Client: The target is a bacterial NIPSNAP protein, with this sequence: MLTMRKAAVLAASICLAYSTPVLADDPWPNEEGDYVTVSMISVDDGHDLEYMTHMAGQYRKGQDYAKAQGWISSYEILVNVNKRPGEPDYYLVTRFPRFADKEEARKRDEAYFAHMQSTTAQMQAASGKRAEYRKVMGSQLLRALVWKK

The starting minibinder is: NEEDDREFEEGVRRYFKKRFEELLVSLFHAVRPATKEAKEELGSDEEPPKTFEQFLEQNKDAIAALRKEYEKANEPDLPQMMRYHRFQDIIF

In silico complex, binder last:
Amino acid sequence: MLTMRKAAVLAASICLAYSTPVLADDPWPNEEGDYVTVSMISVDDGHDLEYMTHMAGQYRKGQDYAKAQGWISSYEILVNVNKRPGEPDYYLVTRFPRFADKEEARKRDEAYFAHMQSTTAQMQAASGKRAEYRKVMGSQLLRALVWKK
Amino acid sequence: NEEDDREFEEGVRRYFKKRFEELLVSLFHAVRPATKEAKEELGSDEEPPKTFEQFLEQNKDAIAALRKEYEKANEPDLPQMMRYHRFQDIIF
């Protein structure tokens, strides 16, 4: 925020060096919105109910809490209706406005694990057990593009 | 794994580099030849650059300072992004 003002002052100084009589408009019709993560999950045949039980339990509890804290804007669980070979069964989508800095992230982690009544090691072990029937195929970090008003 | 982490980091670095370059292009297009009246009123003798390469050379020190402030403002702490990336796998 203070750094953004410094950046704006520096950008303006370049325009002033050329005696630009009006600060020119940004030509881009869009701006960036939330960050969006999309994670791709494959689930072995016969294990969808088991996976959705995890989603309705631990996953929902954690994501609902993060949303209530304002850390994320929303989350969605999407099923691949027209799955082709090599595609995931599910897309896990999370939207959030910014990354926390180091101090804030530490505080968020403490609150999160207290809420979950769990530790990093315990959640890692649970994820390892789930790996017996599901694979995290990968994830993407995206940014929403929104039109300027 | 380490390969996924390197690809994530490399991709993020490419994204912010591209965003800064787009800012520079926008500034280049924003700089316009001043009218004769405006030059006389403002007292500037400097002619606007005709090419992007000239823009970069004429403003290299200001661009270096701008890059530094841009990185502070618009690139999240990469270690925090890497931690978040790895953390998400635990909850899936």
């Amino acid at each position: 925020m203070l750094t953004m003002r410094k950046a704006a002052v520096l950008a303006a100084s370049i325009c002033l060096a050329y005696s630009t009589p009006v600060l020119a408009d940004d030509p881009w019709p869009n701006e960036e919105g939330d960050y969006v993560t999309v994670s791709m999950i494959s689930v072995d045949d016969g294990h969808d109910l088991e996976y959705m039980t995890h989603m309705a339990g631990q996953y929902r509890k954690g994501q609902d809490y993060a949303k209530a804290q304002g850390w994320i804007s929303s989350y969605e669980i999407l099923v691949n209706v027209n799955k082709r070979p090599g595609e995931p069964d599910y897309y896990l989508v999370t939207r959030f406005p910014r990354f926390a800095d180091k101090e804030e992230a530490r505080k968020r982690d403490e609150a999160y694990f207290a809420h979950m009544q769990s530790t990093t090691a315990q959640m890692q072990a649970a994820s390892g057990k789930r790996a017996e029937y599901r694979k995290v195929m990968g994830s993407q970090l995206l940014r929403a593009l929104v039109w300027k008003k | 794994n380490e390969e996924d982490d390197r690809e994530f980091e490399e991709g993020v670095r490419r994204y912010f580099k591209k965003r800064f370059e787009e800012l520079l292009v926008s500034l280049f297009h924003a700089v316009r030849p001043a009218t004769k009246e405006a030059k006389e009123e403002l007292g500037s003798d400097e002619e606007p650059p005709k090419t992007f390469e000239q823009f970069l050379e004429q403003n290299k020190d200001a661009i270096a300072a701008l890059r530094k402030e841009y990185e502070k403002a618009n690139e999240p702490d990469l270690p925090q992004m890497m931690r978040y990336h790895r953390f998400q796998d635990i909850i899936f």

Consultant: Every structure and binding effect we discuss is a computational prediction, not a measurement.

Client: Does Y15E/L42K reduce binding to the target?

Consultant: Yes, it greatly reduces predicted binding, so the starting design remains our baseline. In the binder's first helix, Tyr15 hydrogen-bonds to target Glu32, and Leu42 rests against target Ser19. The variant has no reliably modelled binding position, so its contacts are unknown. Glu15 may repel target Glu32, but the loss cannot be assigned to either mutation alone.

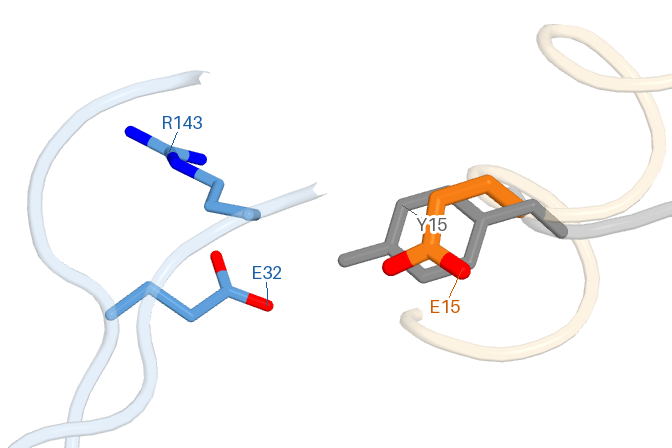
Y15E with target Glu32 and Arg143, showing the old side chain in gray, the new one in orange and target residues in blue. In every panel, a dashed line is a polar contact in that particular model; only those that persist from model to model count as bonds in the text.

Client: Tighter or looser binding after F8I/Y15D?

Consultant: Looser, in the predictions, and the baseline stays. Binder Phe8 lies against target Leu141, whereas Ile8 finds no lasting partner. Asp15 replaces the hydrogen bond to target Glu32 with a nearby negative charge, and some contacts near the binder's C-terminus also disappear. Both acidic replacements of Tyr15 accompany losses, which suggests repulsion, although each comes with another mutation.

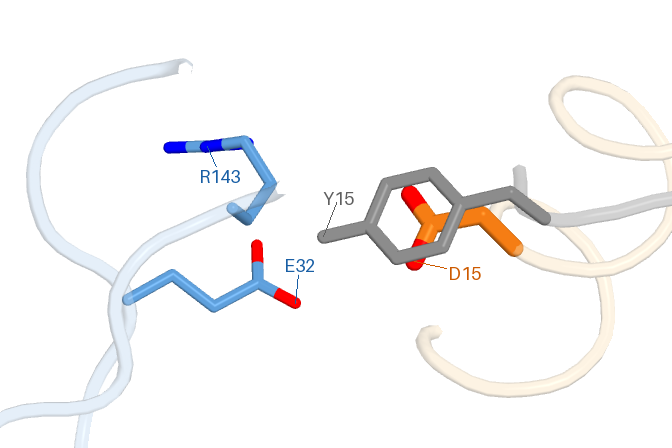
Y15D with target Glu32 and Arg143.

Client: Does Q88M/I91V make this a better binder?

Consultant: No, it is predicted to be no different, and neither mutation is kept. In the binder's second helix, Gln88 hydrogen-bonds to target Thr37, while Met88 only grazes target Thr94. Val91 preserves Ile91's packing against target Tyr59 and its backbone hydrogen bond to target His54, so a smaller branched side chain seems sufficient.

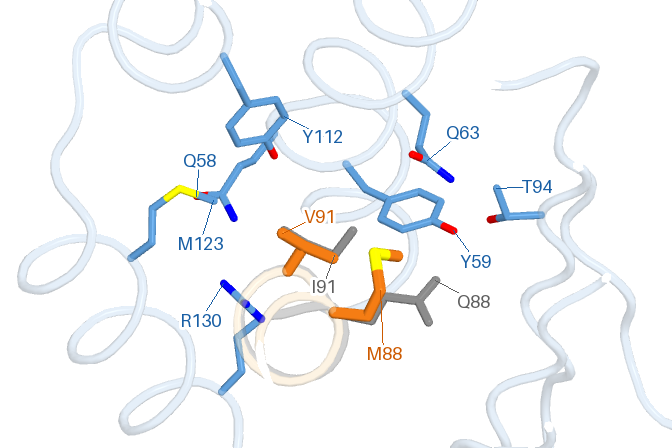
Q88M/I91V with target Gln58, Tyr59, Gln63, Thr94, Tyr112, Met123 and Arg130.

Client: Suppose I say D77L would impair recognition of the target. True?

Consultant: Not true; predicted recognition improves, and this becomes the baseline. Neither Asp77 nor Leu77, in the second helix, holds a consistent target contact here, though binder Gln80 gains packing against target Ala100. The contacts don't really explain the gain. Removing a charge or having a better helix-forming residue might contribute.

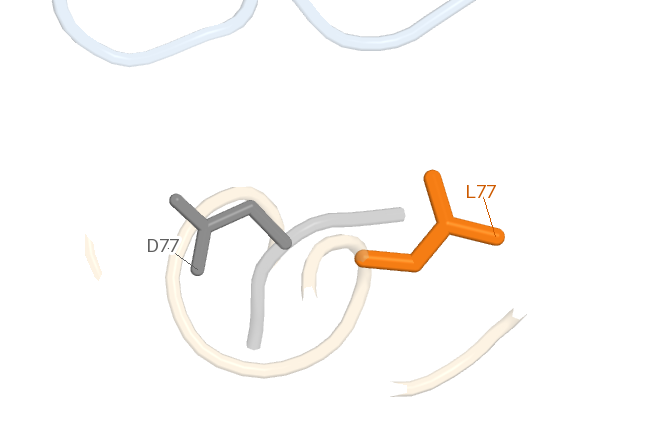
D77L, with no target residue close enough to be drawn.

Client: Is the V31T/Q58N variant a poorer binder than that baseline?

Consultant: No, it is modelled as equivalent, and the baseline stands. Binder Val31 touches target Cys15 and Tyr18, and the similarly shaped Thr31 retains Tyr18. Shortening binder Gln58 to asparagine gives up a hydrogen bond to that same tyrosine, suggesting the bond contributes little.

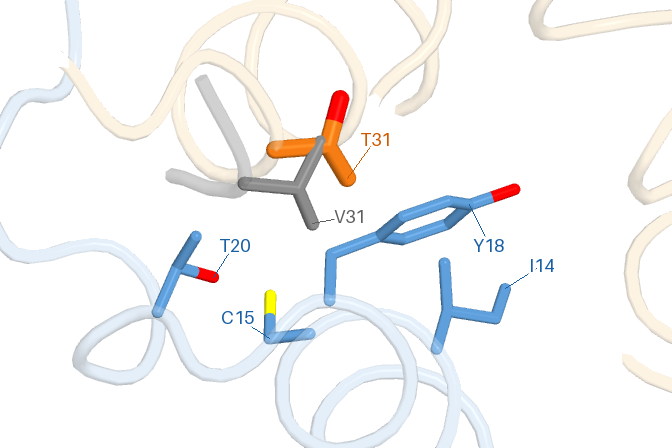
V31T with target Ile14, Cys15, Tyr18 and Thr20.

Client: Does E22R/P33K reduce binding?

Consultant: No, it increases predicted binding, and both mutations join D77L in the baseline. In the first helix, Arg22 keeps Glu22's packing and backbone hydrogen bond with target Trp28, and adds hydrogen bonds to target Asn30, including its backbone. Binder Pro33 has no regular partner, but Lys33 forms a salt bridge with target Asp25.

Positive side chains plausibly suit this acidic stretch of the target, and replacing proline may steady the helix. The binder also shifts, gaining a hydrogen bond from its Tyr15 to target Arg143 and losing some packing against target Tyr18. Neither mutation can take the credit alone.

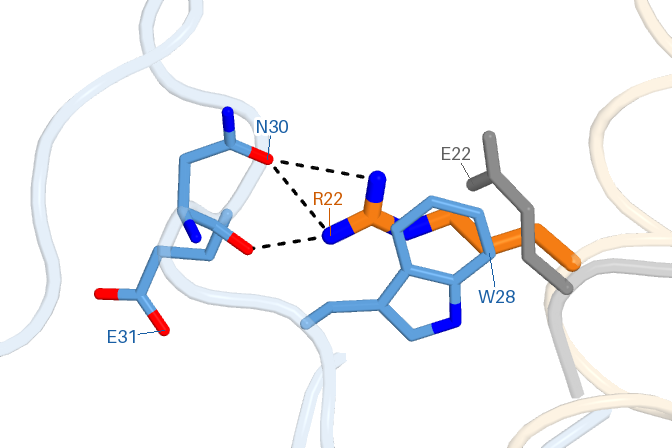
E22R with target Trp28, Asn30 and Glu31.

Client: Tighter or looser after P76E/F92A?

Consultant: Tighter, as computed, so both enter the baseline. Binder Pro76 has no persistent contact, and Glu76 just brushes target Tyr18. At the binder's C-terminus, Phe92 nestles among target Ser39, Ile41, Tyr59, Leu92 and Val136. Ala92 gives up that packing, but keeps the backbone hydrogen bonds to target Tyr51, His54 and Arg130 and adds another to Arg134.

Other contacts rearrange, with binder Arg19 and Tyr70 reaching target Leu16, and binder His85 bonding to target Ser139. A small terminal residue may let the backbone settle better, though its effect is not separated from that of P76E.

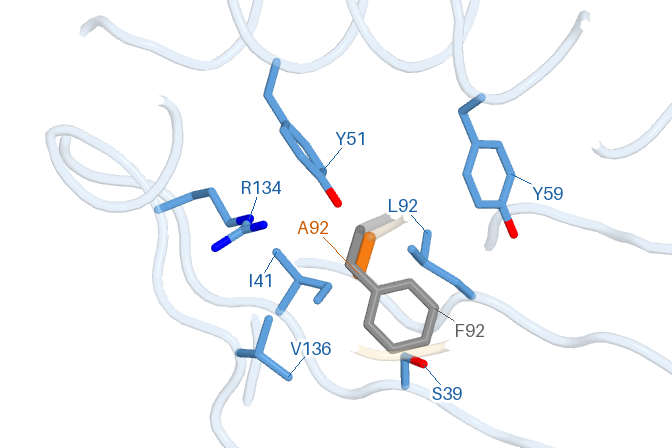
F92A with target Ser39, Ile41, Tyr51, Tyr59, Leu92, Arg134 and Val136.

Client: Does E37K/I90A make it a better binder?

Consultant: No, predicted binding is about the same, and the baseline is unchanged. Lys37 loses binder Glu37's salt bridge to target Arg5. Binder Ala90 retains Ile90's packing against target Met123 and backbone bond to Arg130, but lets go of target Gln124 and Ser127. Binder Phe87 and Ile91 now also meet Met123, which may compensate.

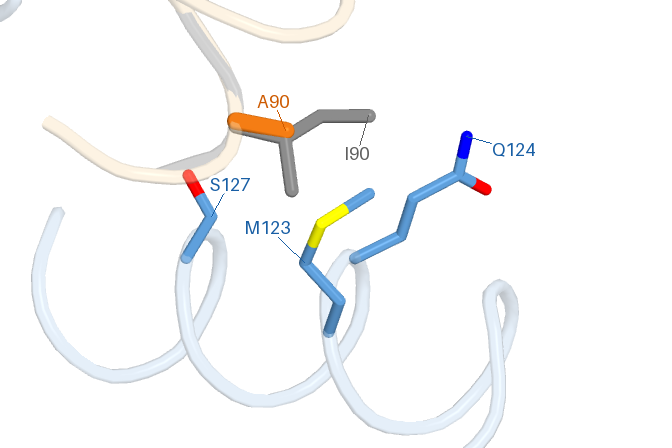
I90A with target Met123, Gln124 and Ser127.

Client: V31E/A73F would impair recognition. Is that true?

Consultant: Not true; modelled recognition stays steady, and neither is adopted. In the baseline, binder Val31 now leans on target Lys6, but Glu31 makes no stable contact despite its complementary charge. Binder Ala73 skims target Ala17 and Tyr18, and the larger Phe73 finds nothing to hold consistently.

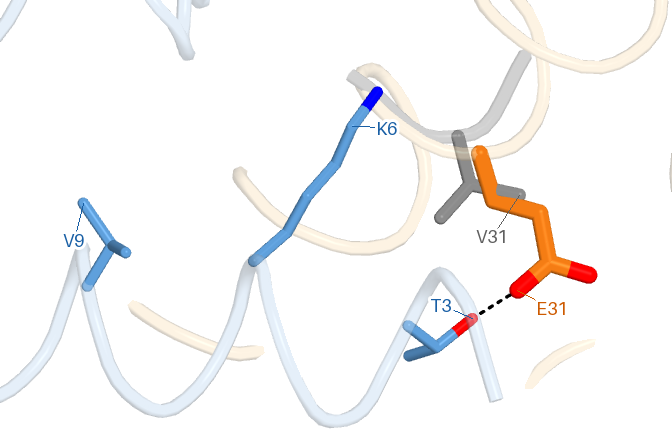
V31E with target Thr3, Lys6 and Val9.

Client: Is the T35Y/N59H variant a poorer binder than the baseline?

Consultant: No, an equivalent one by prediction, so the baseline stays. Unlike binder Thr35, Tyr35 reaches target Leu2 and Lys6, hydrogen-bonding to the lysine. His59 loses binder Asn59's faint contact with target Lys6 and Leu10. Contacts with target Leu16 also disappear, so gains and losses may cancel.

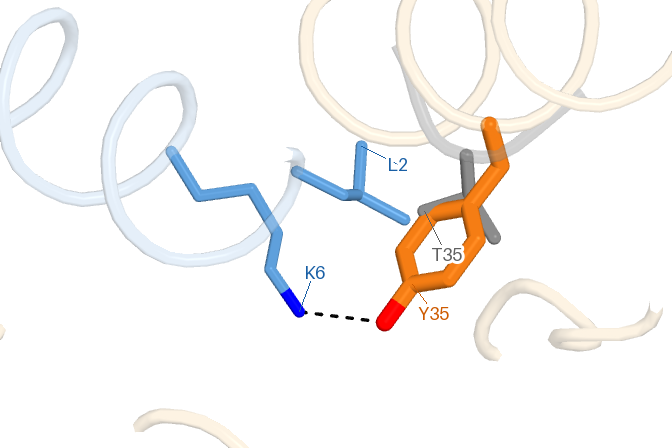
T35Y with target Leu2 and Lys6.

Client: Does Q88I/I90K reduce binding to the target?

Consultant: No, computed binding holds, though neither is carried forward. Binder Ile88, like Gln88, only lightly meets target Thr37, Ser39 and Thr94. Binder Lys90 loses target Gln124 and Ser127 but keeps Met123 and the backbone bond to Arg130. Lysine's hydrocarbon stem can plausibly stand in for part of isoleucine.

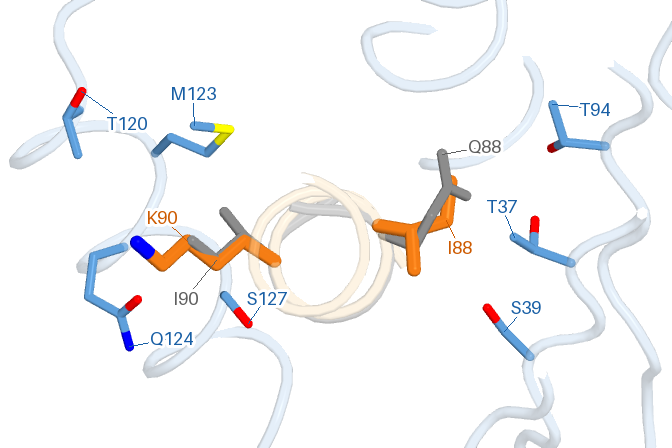
Q88I/I90K with target Thr37, Ser39, Thr94, Thr120, Met123, Gln124 and Ser127.

Client: Tighter or looser binding with L27F/E76R?

Consultant: Neither, really, in the predictions, and we keep the baseline. Binder Leu27 sits against target Leu10 and Leu23, while Phe27 has no settled contact. Arg76 loses binder Glu76's glancing touch on target Tyr18. Tolerance of this charge reversal suggests that position 76 does not need an acid.

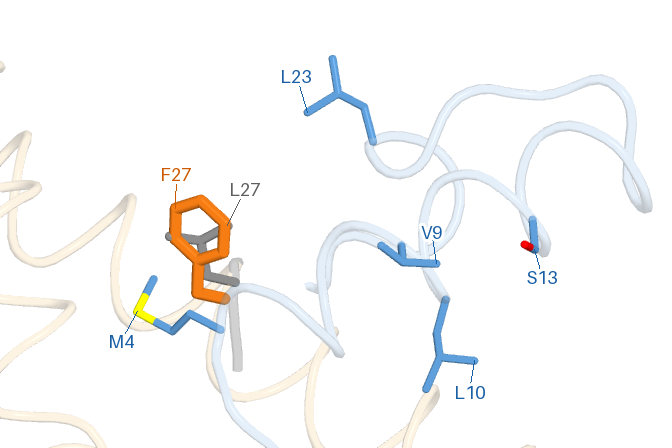
L27F with target Met4, Val9, Leu10, Ser13 and Leu23.

Client: Does Q88S make a better binder?

Consultant: No, its expected binding is no different, so Gln88 stays. Binder Ser88 still grazes target Thr37 and Ser39, though no longer Thr94. Together with the methionine and isoleucine variants, this suggests a position with little preference for size or polarity.

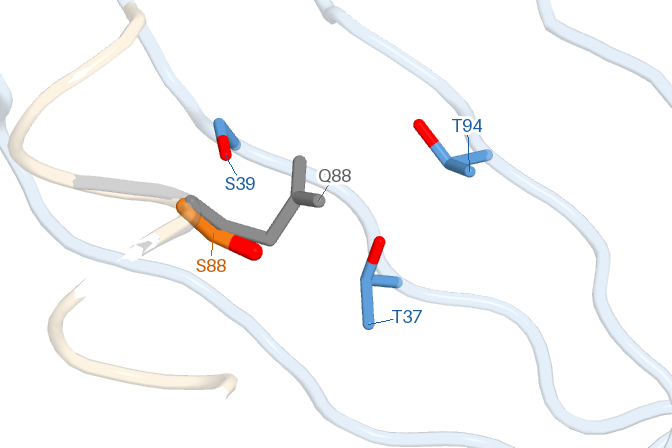
Q88S with target Thr37, Ser39 and Thr94.

Client: R83K would impair recognition of the target. True?

Consultant: Not true; predicted recognition is steady, and the baseline keeps Arg83. Either side chain reaches from the second helix to form a salt bridge with target Asp109. The shared positive charge appears sufficient, although this swap cannot tell us what losing the bridge would cost.

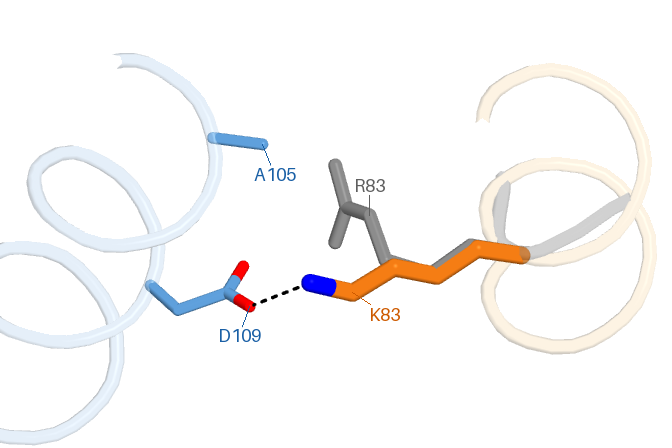
R83K with target Ala105 and Asp109.

Client: Is V31Q/A62V a poorer binder than the baseline?

Consultant: No, it is computed to be equivalent, and is not adopted. Gln31 loses binder Val31's contact with target Lys6, while binder Val62 packs against target Leu10, which Ala62 hardly reaches. Position 31 has now accepted threonine, glutamate and glutamine in paired mutations, so its packing seems dispensable.

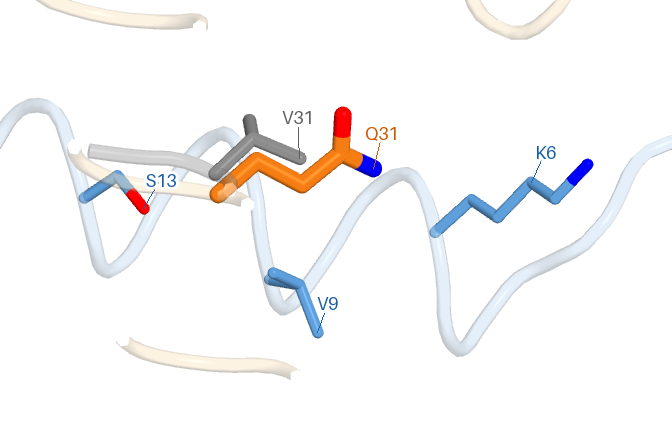
V31Q with target Lys6, Val9 and Ser13.

Client: Does S26A/E41Q reduce binding?

Consultant: No, predicted binding holds, and so does the baseline. Binder Ser26 hydrogen-bonds to target Asp26 and Trp28; without the hydroxyl, Ala26 merely brushes that loop. Gln41 loses binder Glu41's salt bridge to target Arg5. These polar contacts may add little because water competes for the same groups.

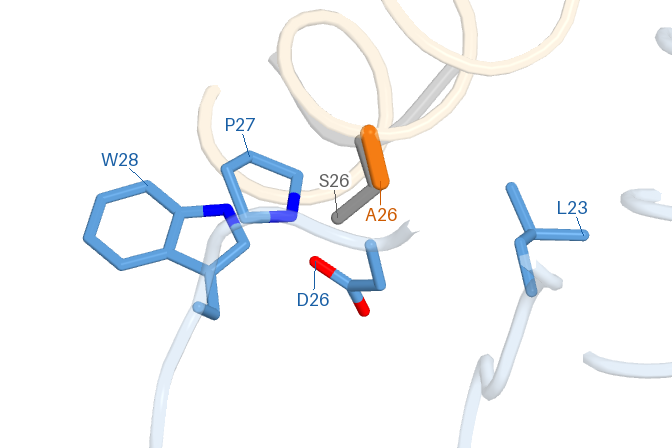
S26A with target Leu23, Asp26, Pro27 and Trp28.

Client: Tighter or looser after H29Y?

Consultant: Neither, as modelled, so His29 remains. This first-helix residue rests on target Pro27. Tyr29 does likewise and extends to target Asp25, while binder Leu66 picks up target Ile14. Either ring seems adequate against the proline, and the added contact brings no clear benefit.

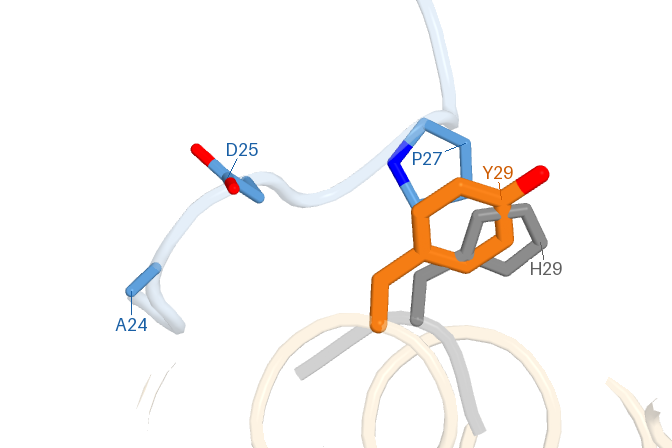
H29Y with target Ala24, Asp25 and Pro27.

Client: Does H29Y/E37K make this a better binder?

Consultant: No, it is predicted to be no different, and the baseline stands. Binder Tyr29 keeps the contact with target Pro27, while Lys37 again loses the salt bridge to target Arg5. Since H29Y alone is neutral, this strengthens the inference that the bridge is dispensable.

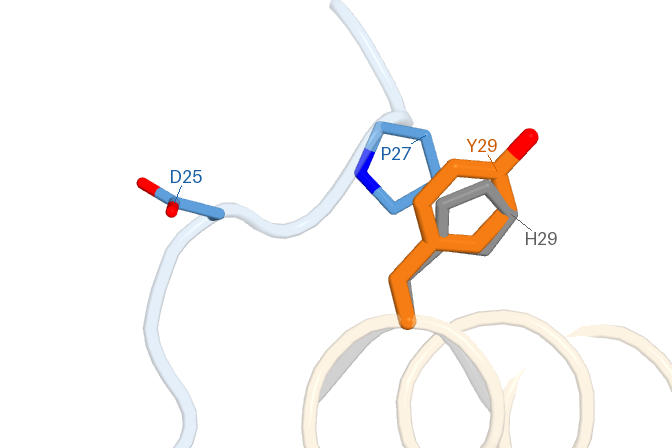
H29Y with target Asp25 and Pro27.

Client: Which design ranks highest overall?

Consultant: The one carrying E22R/P33K/P76E/D77L/F92A, which is predicted to bind far better than the start and has a confidently modelled interface. Its sequence is: NEEDDREFEEGVRRYFKKRFERLLVSLFHAVRKATKEAKEELGSDEEPPKTFEQFLEQNKDAIAALRKEYEKANEELLPQMMRYHRFQDIIA

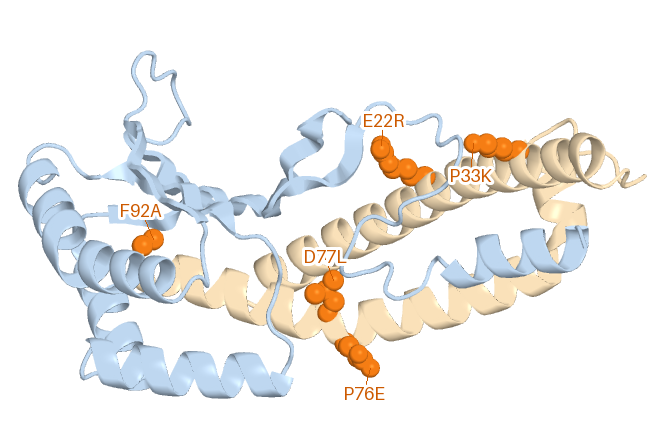
The whole final complex, with the target in pale blue, the binder in pale orange and side chains that differ from the start as orange spheres.

Client: What does this target want from a binder?

Consultant: Along the first helix, the predictions favor complementing the target's acidic stretch from Asp25 to Glu32. Binder Arg22 and Lys33, beneficial as a pair, offer long, positive side chains to target Trp28, Asn30 and Asp25, although Lys33 ends up packing there without its salt bridge. Binder Tyr15 hydrogen-bonds to target Glu32 and Arg143, and binder Arg19 pairs with Glu32.

Along the second helix, they favor leucine over aspartate at position 77, which in the final complex lies against target Ala17 and Phe99. Binder Met81, Tyr84 and Phe87 supply hydrophobic packing around target Phe96, Phe99 and Tyr112, though no variant tests them. Either arginine or lysine at binder position 83 serves target Asp109.

At the C-terminus, binder residues 90 to 92 hydrogen-bond through their backbone to target Tyr51, His54, Ser127, Arg130 and Arg134. Isoleucine or valine suits position 91, and alanine at 92 is favored in combination with P76E.

The predictions chiefly argue against an acid at binder position 15, beside target Glu32, with the caveat that the accompanying mutations of binder Phe8 and Leu42 may share the blame. Binder positions 31, 37, 88 and 90 appear permissive, and extra bulk at 29, 35 or 62 adds contacts without improving predicted binding in these variants.